User: The target is an SRPBCC family protein from a Solirubrobacterales bacterium, possibly just one domain: MPTVTRKKKLSASPDQVYDLVSDPARLPDWWPRVVRVEDVAGRAGTERTRWTSVLGADSGRMLRLDYRCTAATRPRRYEWEHELDGTPYEAHLARQSFEIRITEAEGMSEVSLTTVNTLRGSARIAGFSMKKGQKELIDGALQALGKIFDGKAEG
The starting design is a 78-residue minibinder: MRREDFDPRLFRADDEEDLAYVRENYPIVFSDDPSEAELRALSRDEARATIAFLRAVMGLPELSPEEADELVEEVLRR

Predicted structure:
Amino acid sequence: MPTVTRKKKLSASPDQVYDLVSDPARLPDWWPRVVRVEDVAGRAGTERTRWTSVLGADSGRMLRLDYRCTAATRPRRYEWEHELDGTPYEAHLARQSFEIRITEAEGMSEVSLTTVNTLRGSARIAGFSMKKGQKELIDGALQALGKIFDGKAEG
Amino acid sequence: MRREDFDPRLFRADDEEDLAYVRENYPIVFSDDPSEAELRALSRDEARATIAFLRAVMGLPELSPEEADELVEEVLRR
Repeated sequence: MPTVTRKKKLSASPDQVYDLVSDPARLPDWWPRVVRVEDVAGRAGTERTRWTSVLGADSGRMLRLDYRCTAATRPRRYEWEHELDGTPYEAHLARQSFEIRITEAEGMSEVSLTTVNTLRGSARIAGFSMKKGQKELIDGALQALGKIFDGKAEG
Repeated sequence: MRREDFDPRLFRADDEEDLAYVRENYPIVFSDDPSEAELRALSRDEARATIAFLRAVMGLPELSPEEADELVEEVLRR
């Protein structure tokens, strides 16, 4: 079961980073392929929050993935997981989760982003390649955070 | 949906029409306990649809056509 963790230092306080990454409405700003978020329920930054991420493709087709916050400890930790129960997606995924941990380092924030995917069924034919894809996804998200926080000079 | 109208690269994992087409024509894609023989006998289209479905539901970046073709060929070699 592949687990991928990537880290990045950001020129922002842990509170600033947390407030961005714990708000599902901000996902289009930094999460790869997310064009919008729909059906937000619950208060941002809390375990009751649920949302649908709408991902775009080059063809113009849209993919809707449902998520729920599973842990929120401001400003240090935010965790969410794919709501797979009752969807066709559970044929390929038993679990998909994401965790952000934020620590203060050298007057900046260090963000660790971890993803865990448990594959099922016919997904095994491509399991050998999944760690690379997970790394690319996570690095893309972290690079976008860097553009947001490190791209602002003198703030 | 007719066979010539279906493109695995454009597959939408939450689209009822795409899912119905794949369930009817490529049932191995949704198998949660496929046999070794079934996996070895995958057609190119079956492998491509399986890869596309998995990557879509994981939210992974899209592959270029060349990358997708290469991955499908590697799957079929294994």
How does it sit?

Reply: All structures and binding outcomes here are computed, and none has been measured. The binder's third helix lays Phe53, Leu54, Val57 and Met58 across a largely hydrophobic target surface that includes Tyr89, His92, Leu119 and Met130. Binder Leu39, Leu42 and the fourth helix cover target Ile125 and Phe128, while binder Asp18 and Asp32 pair with target Arg61 and Arg120.

User: Does Phe53→Met, in the third helix, favour binding or disfavour it?

Reply: It is predicted to favour it, and becomes the running best. Methionine keeps the ring's contacts with target Pro88, Tyr89 and His92, and binder Glu36 gains a salt bridge to target Arg124. A flexible chain may fit this patch better than a rigid ring.

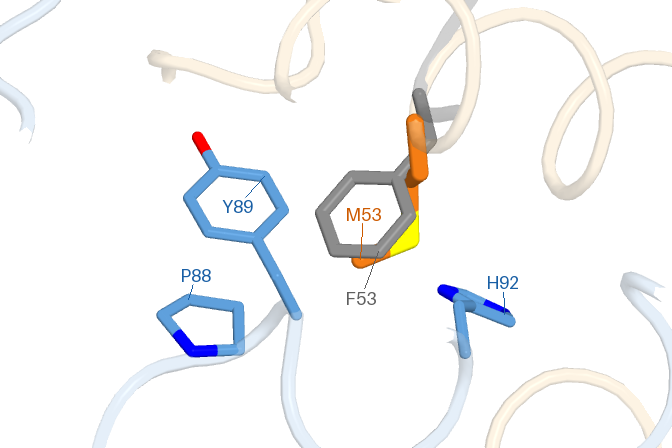
Phe53→Met beside target Pro88, Tyr89 and His92, with the old side chain gray, the new one orange and target residues blue. Each close-up shows one of several predicted models, with close polar atoms joined by dashes; the description keeps to bonds found in a majority of the models.

User: If Leu42→Met were made, would binding suffer?

Reply: No, it is expected to hold steady, and Leu42 stays. This loop residue still meets target Ile125 and now reaches Ser122, so either hydrophobic chain seems adequate.

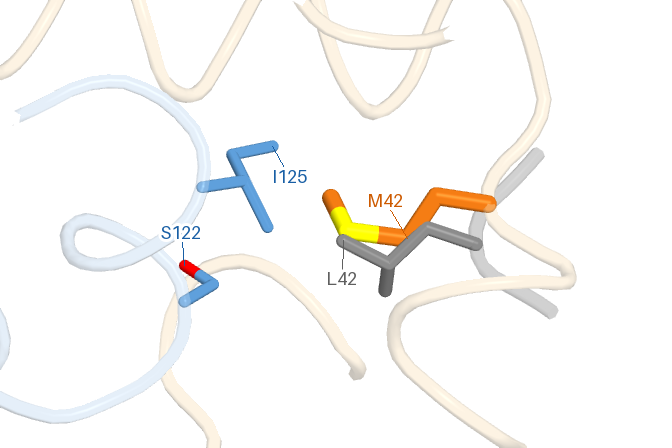
Leu42→Met with target Ser122 and Ile125.

User: Where does Asp14→Tyr/Leu39→Ile/Ala68→Leu land relative to the running best?

Reply: Far below it, with no reliable binding arrangement predicted. Loop residue Asp14 lay against target Arg61, second-helix Leu39 against target Ser122 and Ile125, and fourth-helix Ala68 had no lasting contact. Removing an acid beside an arginine could hurt, but the substitutions cannot be judged separately.

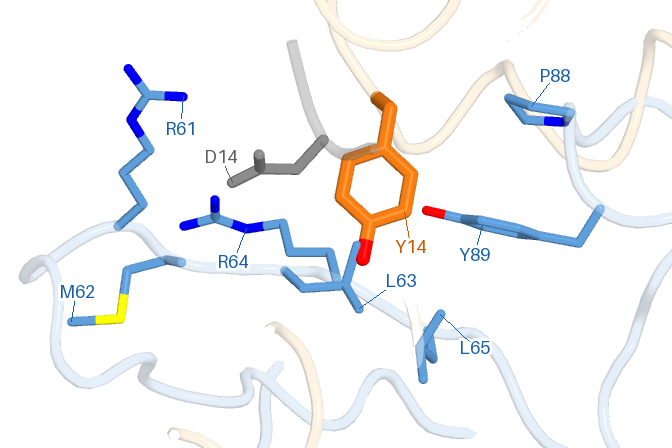
Asp14→Tyr laid onto the earlier pose, near target Arg61, Leu63 and Tyr89.

User: Suppose Ser31→Asn were introduced. What would happen to binding?

Reply: Little change is predicted, so Ser31 stays. Both small polar residues only graze the target around Gly121 and Ser122. The neighbouring loop residue, binder Asp32, gains a backbone hydrogen bond to target Gly121 without evident benefit.

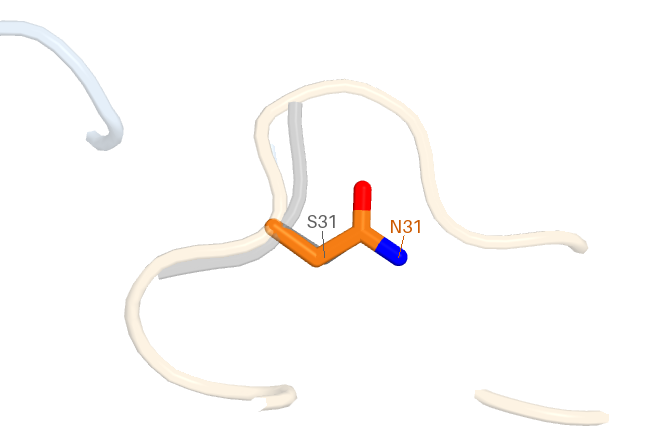
Ser31→Asn, with no target residue close enough to draw.

User: Would swapping the running best for Glu36→Gln/Leu39→Phe/Met58→Leu improve our hit?

Reply: No, a large setback is predicted. In the second helix, uncharged Gln36 loses the salt bridge to target Arg124, and Phe39 keeps target Ile125 but not Ser122. Third-helix Leu58 trades target Asn117 and Gln134 for Leu93 and Leu119. The whole binder shifts, obscuring which change matters most.

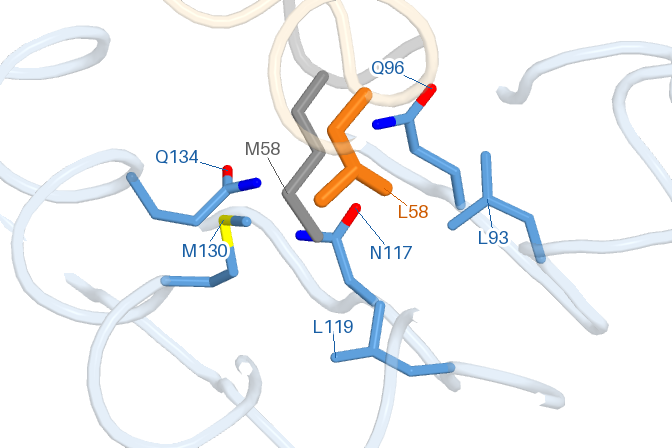
Met58→Leu among target Leu93, Asn117, Leu119, Met130 and Gln134.

User: Is Asp32→Pro/Glu62→Asp favourable or unfavourable?

Reply: Favourable in the prediction, and both are carried forward. Pro32 gives up the salt bridge to target Arg120, but its backbone hydrogen-bonds to target Gly121, and binder Phe30 gains contact with target Pro88. In another loop, the shorter Asp62 loses a hydrogen bond to target Ser59. Proline may usefully stiffen its loop, though neither change is tested alone.

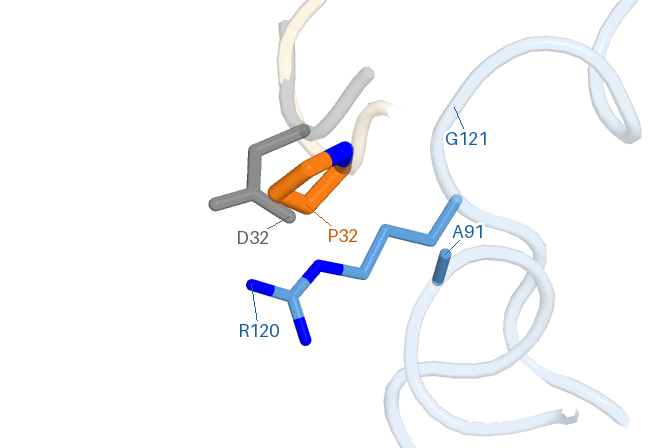
Asp32→Pro beside target Ala91, Arg120 and Gly121.

User: Would binding suffer with Arg23→Glu/Phe30→Leu?

Reply: Yes, severely, by the prediction, which finds no dependable placement for the binder. Phe30 rested against target Pro88 and His92, while first-helix Arg23 only brushed Pro88. Losing the loop's aromatic ring or reversing the helix's charge could be responsible.

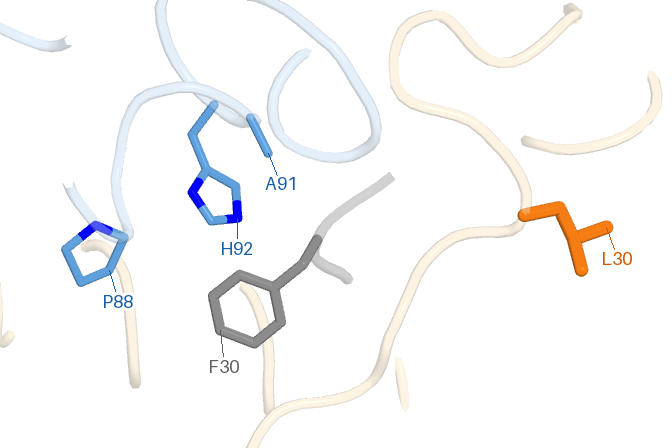
Phe30→Leu laid onto the earlier pose, near target Pro88, Ala91 and His92.

User: Where does Leu42→Tyr/Arg78→Gly land?

Reply: Its predicted binding is far below the running best. Tyr42 loses leucine's contact with target Ile125, and terminal Gly78 has no side chain to cover target Phe128. The Glu36 salt bridge to target Arg124 also goes. Uncovering those hydrophobic target residues plausibly contributes.

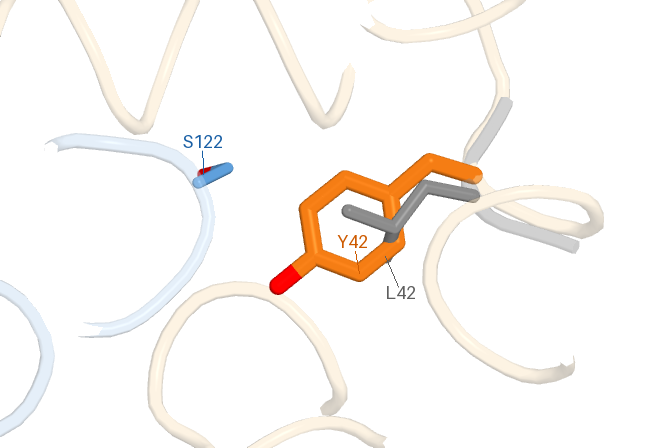
Leu42→Tyr near target Ser122, with the old binder laid onto the new pose.

User: What would happen with Glu16→Pro, in the first helix?

Reply: Probably little change in modelled binding, so Glu16 stays. Neither residue holds any contact with the target, and proline is often tolerated near the start of a helix.

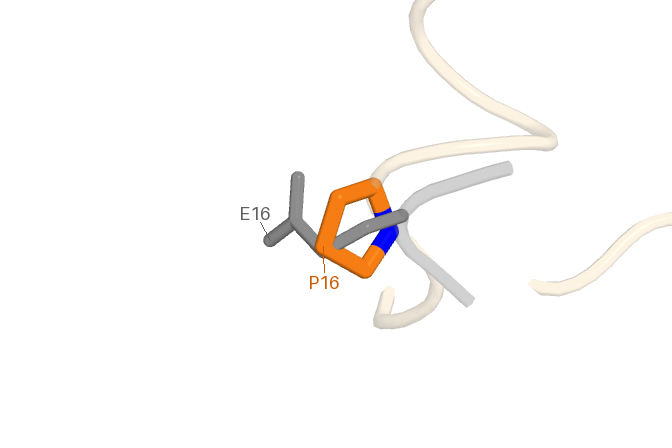
Glu16→Pro, with no target residue near enough to show.

User: Would Leu54→Gln/Arg78→Glu improve our hit?

Reply: No, the prediction is a major setback. Leu54 sat against target Ala123, Ala126 and Met130. Glutamine hydrogen-bonds to the Ala123 backbone but loses Ala126, and a polar amide probably suits this greasy site poorly. Glu78 and binder Val75 also lose target Phe128, so the cost may be shared.

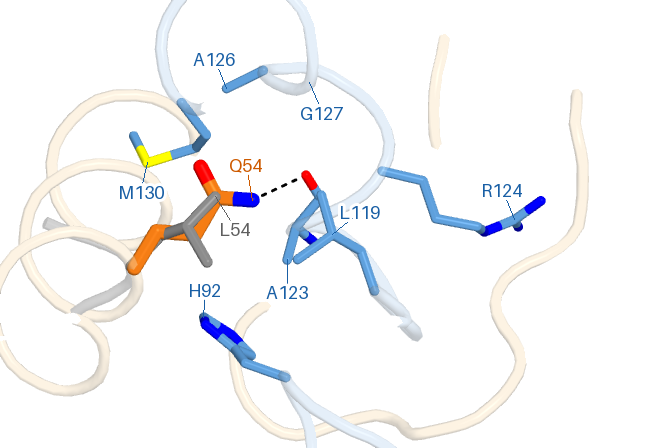
Leu54→Gln among target Ala123, Ala126 and Met130.

User: Does Glu36→Leu/Leu54→Ile/Glu74→Asp favour binding or disfavour it?

Reply: It is predicted to disfavour it, and is dropped. Leu36 cannot pair with target Arg124, and the shorter Asp74, in the fourth helix, no longer reaches target Phe128. Ile54 stays hydrophobic, exchanging target Ala126 for Leu93 and Leu119. Any of these could contribute.

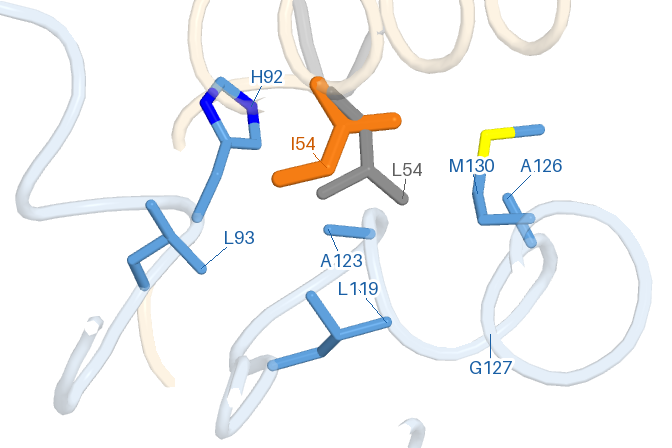
Leu54→Ile among target Leu93, Leu119, Ala123, Ala126 and Met130.

User: If Met53→Phe/Val57→Leu were made, would binding suffer?

Reply: Yes, a large loss is expected. The restored phenylalanine keeps target His92 but loses Pro88 and Tyr89. Leu57 still touches target Tyr89 and Leu93, but its backbone hydrogen bond to target Gln96 disappears. Bulkier residues a helical turn apart may crowd this patch, consistent with the first step's preference for methionine.

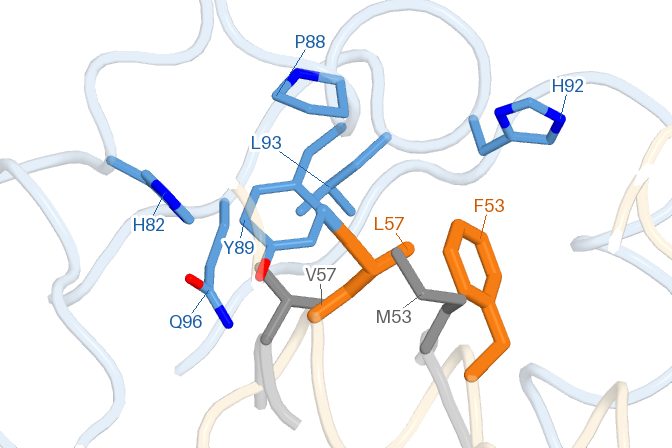
Met53→Phe/Val57→Leu beside target Pro88, Tyr89, His92, Leu93 and Gln96.

User: How does Asp14→Tyr/Leu42→Ile/Glu74→Met compare with the running best?

Reply: It lands far below in the prediction. Tyr14 and Ile42 only skim target Arg61 and Ile125, where their predecessors sat snugly, while Met74 keeps target Phe128. Binder Phe30 and Met53 both lose target Pro88, suggesting that the disturbance spreads.

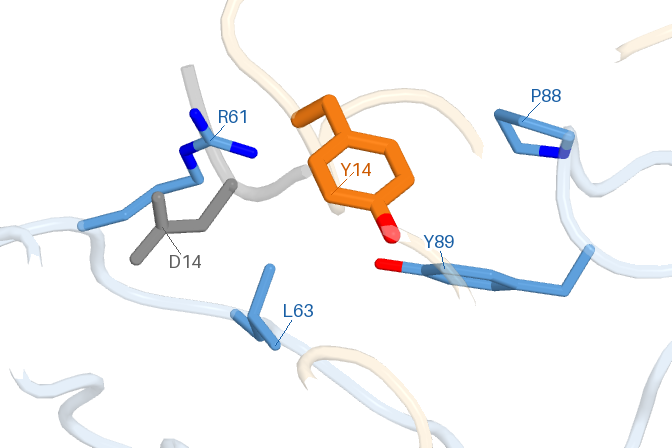
Asp14→Tyr near target Arg61 and Leu63, with the old binder laid onto the new pose.

User: Suppose Ser31→Phe were introduced. What would follow?

Reply: Modelled binding weakens sharply. The ring finds no lasting partner, while binder Glu36 loses target Arg124 and binder Leu39 loses target Ile125. Since asparagine is tolerated here, a bulky hydrophobic group may distort the loop and unseat the following helix.

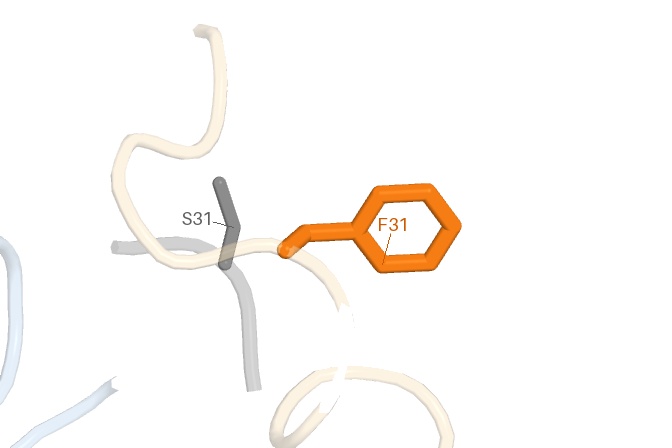
Ser31→Phe, with no target residue within drawing range.

User: Would switching to Asp14→Val/Val29→Tyr/Ala47→Ser be an improvement?

Reply: No, a severe setback is predicted, with no trustworthy docking. Asp14 lay against target Arg61, loop residue Val29 made a backbone hydrogen bond to target His92, and third-helix Ala47 grazed target Ile125. Every variant replacing Asp14 fares badly, but each carries other changes too.

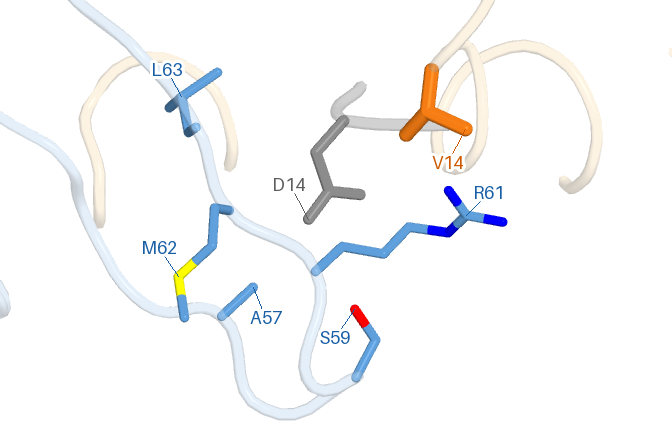
Asp14→Val laid onto the earlier pose, near target Ser59, Arg61 and Leu63.

User: Does Leu54→Phe favour binding or disfavour it?

Reply: It is predicted to disfavour it strongly. The ring keeps target Ala126 and Met130 but loses Ala123, and the backbone bond from binder Pro32 to target Gly121 breaks. Hydrophobicity alone seems insufficient here, and leucine's size and shape probably matter.

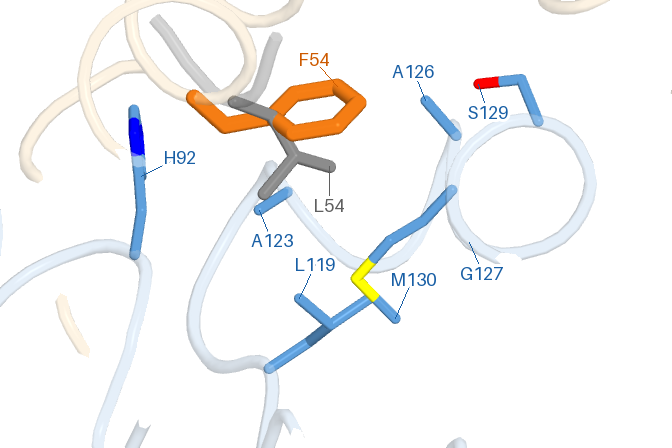
Leu54→Phe among target Ala123, Ala126 and Met130.

User: Would Ile28→Ala/Pro34→Met/Ala68→Leu harm binding?

Reply: No, predicted binding improves, and all are carried forward. Met34 extends proline's contact with target Gly121 to Ser122, and its backbone hydrogen-bonds to target Arg124. Binder Asp33 gains a salt bridge to target Arg120, although the fourth helix loses some contact with target Phe128. Ala28, like isoleucine, only brushes target Ser122, and Leu68 has no steady partner. A better-seated loop is a plausible cause, but no substitution is isolated.

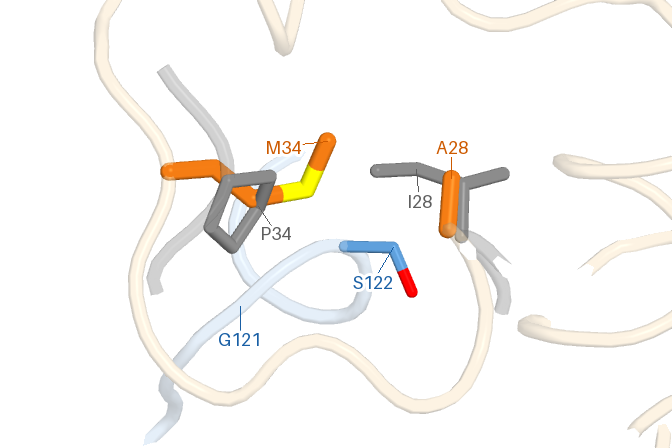
Ile28→Ala/Pro34→Met near target Gly121 and Ser122.

User: Where does Ala49→Ile, in the third helix, land?

Reply: Above the running best in predicted binding, so it is kept. Neither residue has a steady target contact, and some contacts elsewhere are lost, so the interface does not explain the gain. Better packing within the binder is one possibility.

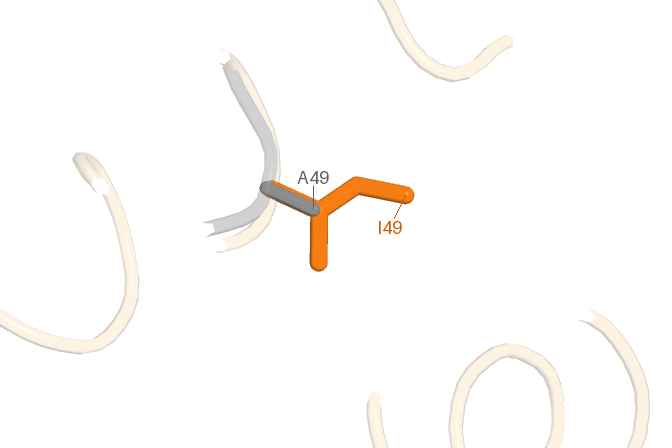
Ala49→Ile, with no target residue close enough to appear.

User: What would Pro32→Tyr/Arg78→Lys do to binding?

Reply: Little change is expected, so neither is adopted. Tyr32 keeps the backbone bonds to target Arg120 and Gly121, adds contact with target Ala91 and hydrogen-bonds to target Glu90. Lys78 loses target Phe128. The effects may cancel, or both may be minor.

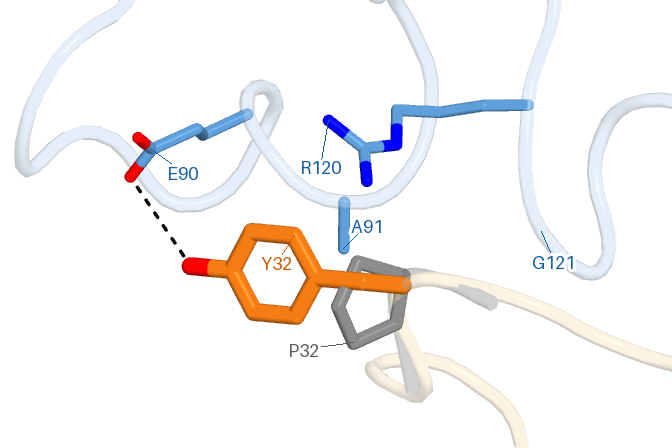
Pro32→Tyr beside target Glu90, Ala91, Arg120 and Gly121.

User: Which design is best overall?

Reply: The one from step 18, carrying Ile28→Ala/Asp32→Pro/Pro34→Met/Ala49→Ile/Phe53→Met/Glu62→Asp/Ala68→Leu. It is predicted to bind far better than the start, with a confidently modelled interface: MRREDFDPRLFRADDEEDLAYVRENYPAVFSPDMSEAELRALSRDEARITIAMLRAVMGLPDLSPEELDELVEEVLRR

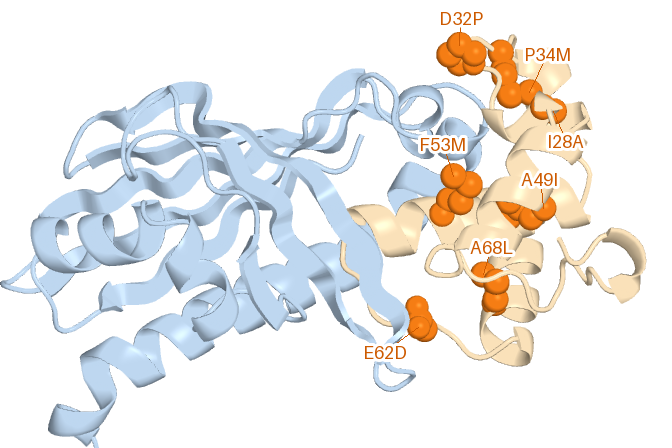
The final complex, with the target pale blue, the binder pale orange and side chains that differ from the start as orange spheres.

User: What does this target want from a binder?

Reply: The predictions favour a closely fitted, aliphatic face on the binder's third helix. That means flexible Met53 against target Pro88, Tyr89 and His92, and Leu54 against target Leu119, Ala123 and Met130. Compact Val57 by target Tyr89 and Leu93, and Met58 by target Met130 and Gln134, complete that face. Target Ile125 appears to suit leucine at binder position 39 and leucine or methionine at 42. Isoleucine at 49 is also favoured, apparently indirectly.

Around this core, the best prediction has binder Phe30 against target Pro88, and backbone bonds from binder Pro32 and Met34 to target Arg120, Gly121 and Arg124. Acidic binder residues meet the target's arginines: Asp14 and Asp15 at Arg61, Asp33 at Arg120 and Glu36 at Arg124.

The clearest thing to avoid is phenylalanine at binder positions 31, 53 and 54. Replacing Asp14 or Glu36, making position 54 polar, or putting glycine or glutamate at 78 also looks unfavourable, though that evidence comes only from combined substitutions.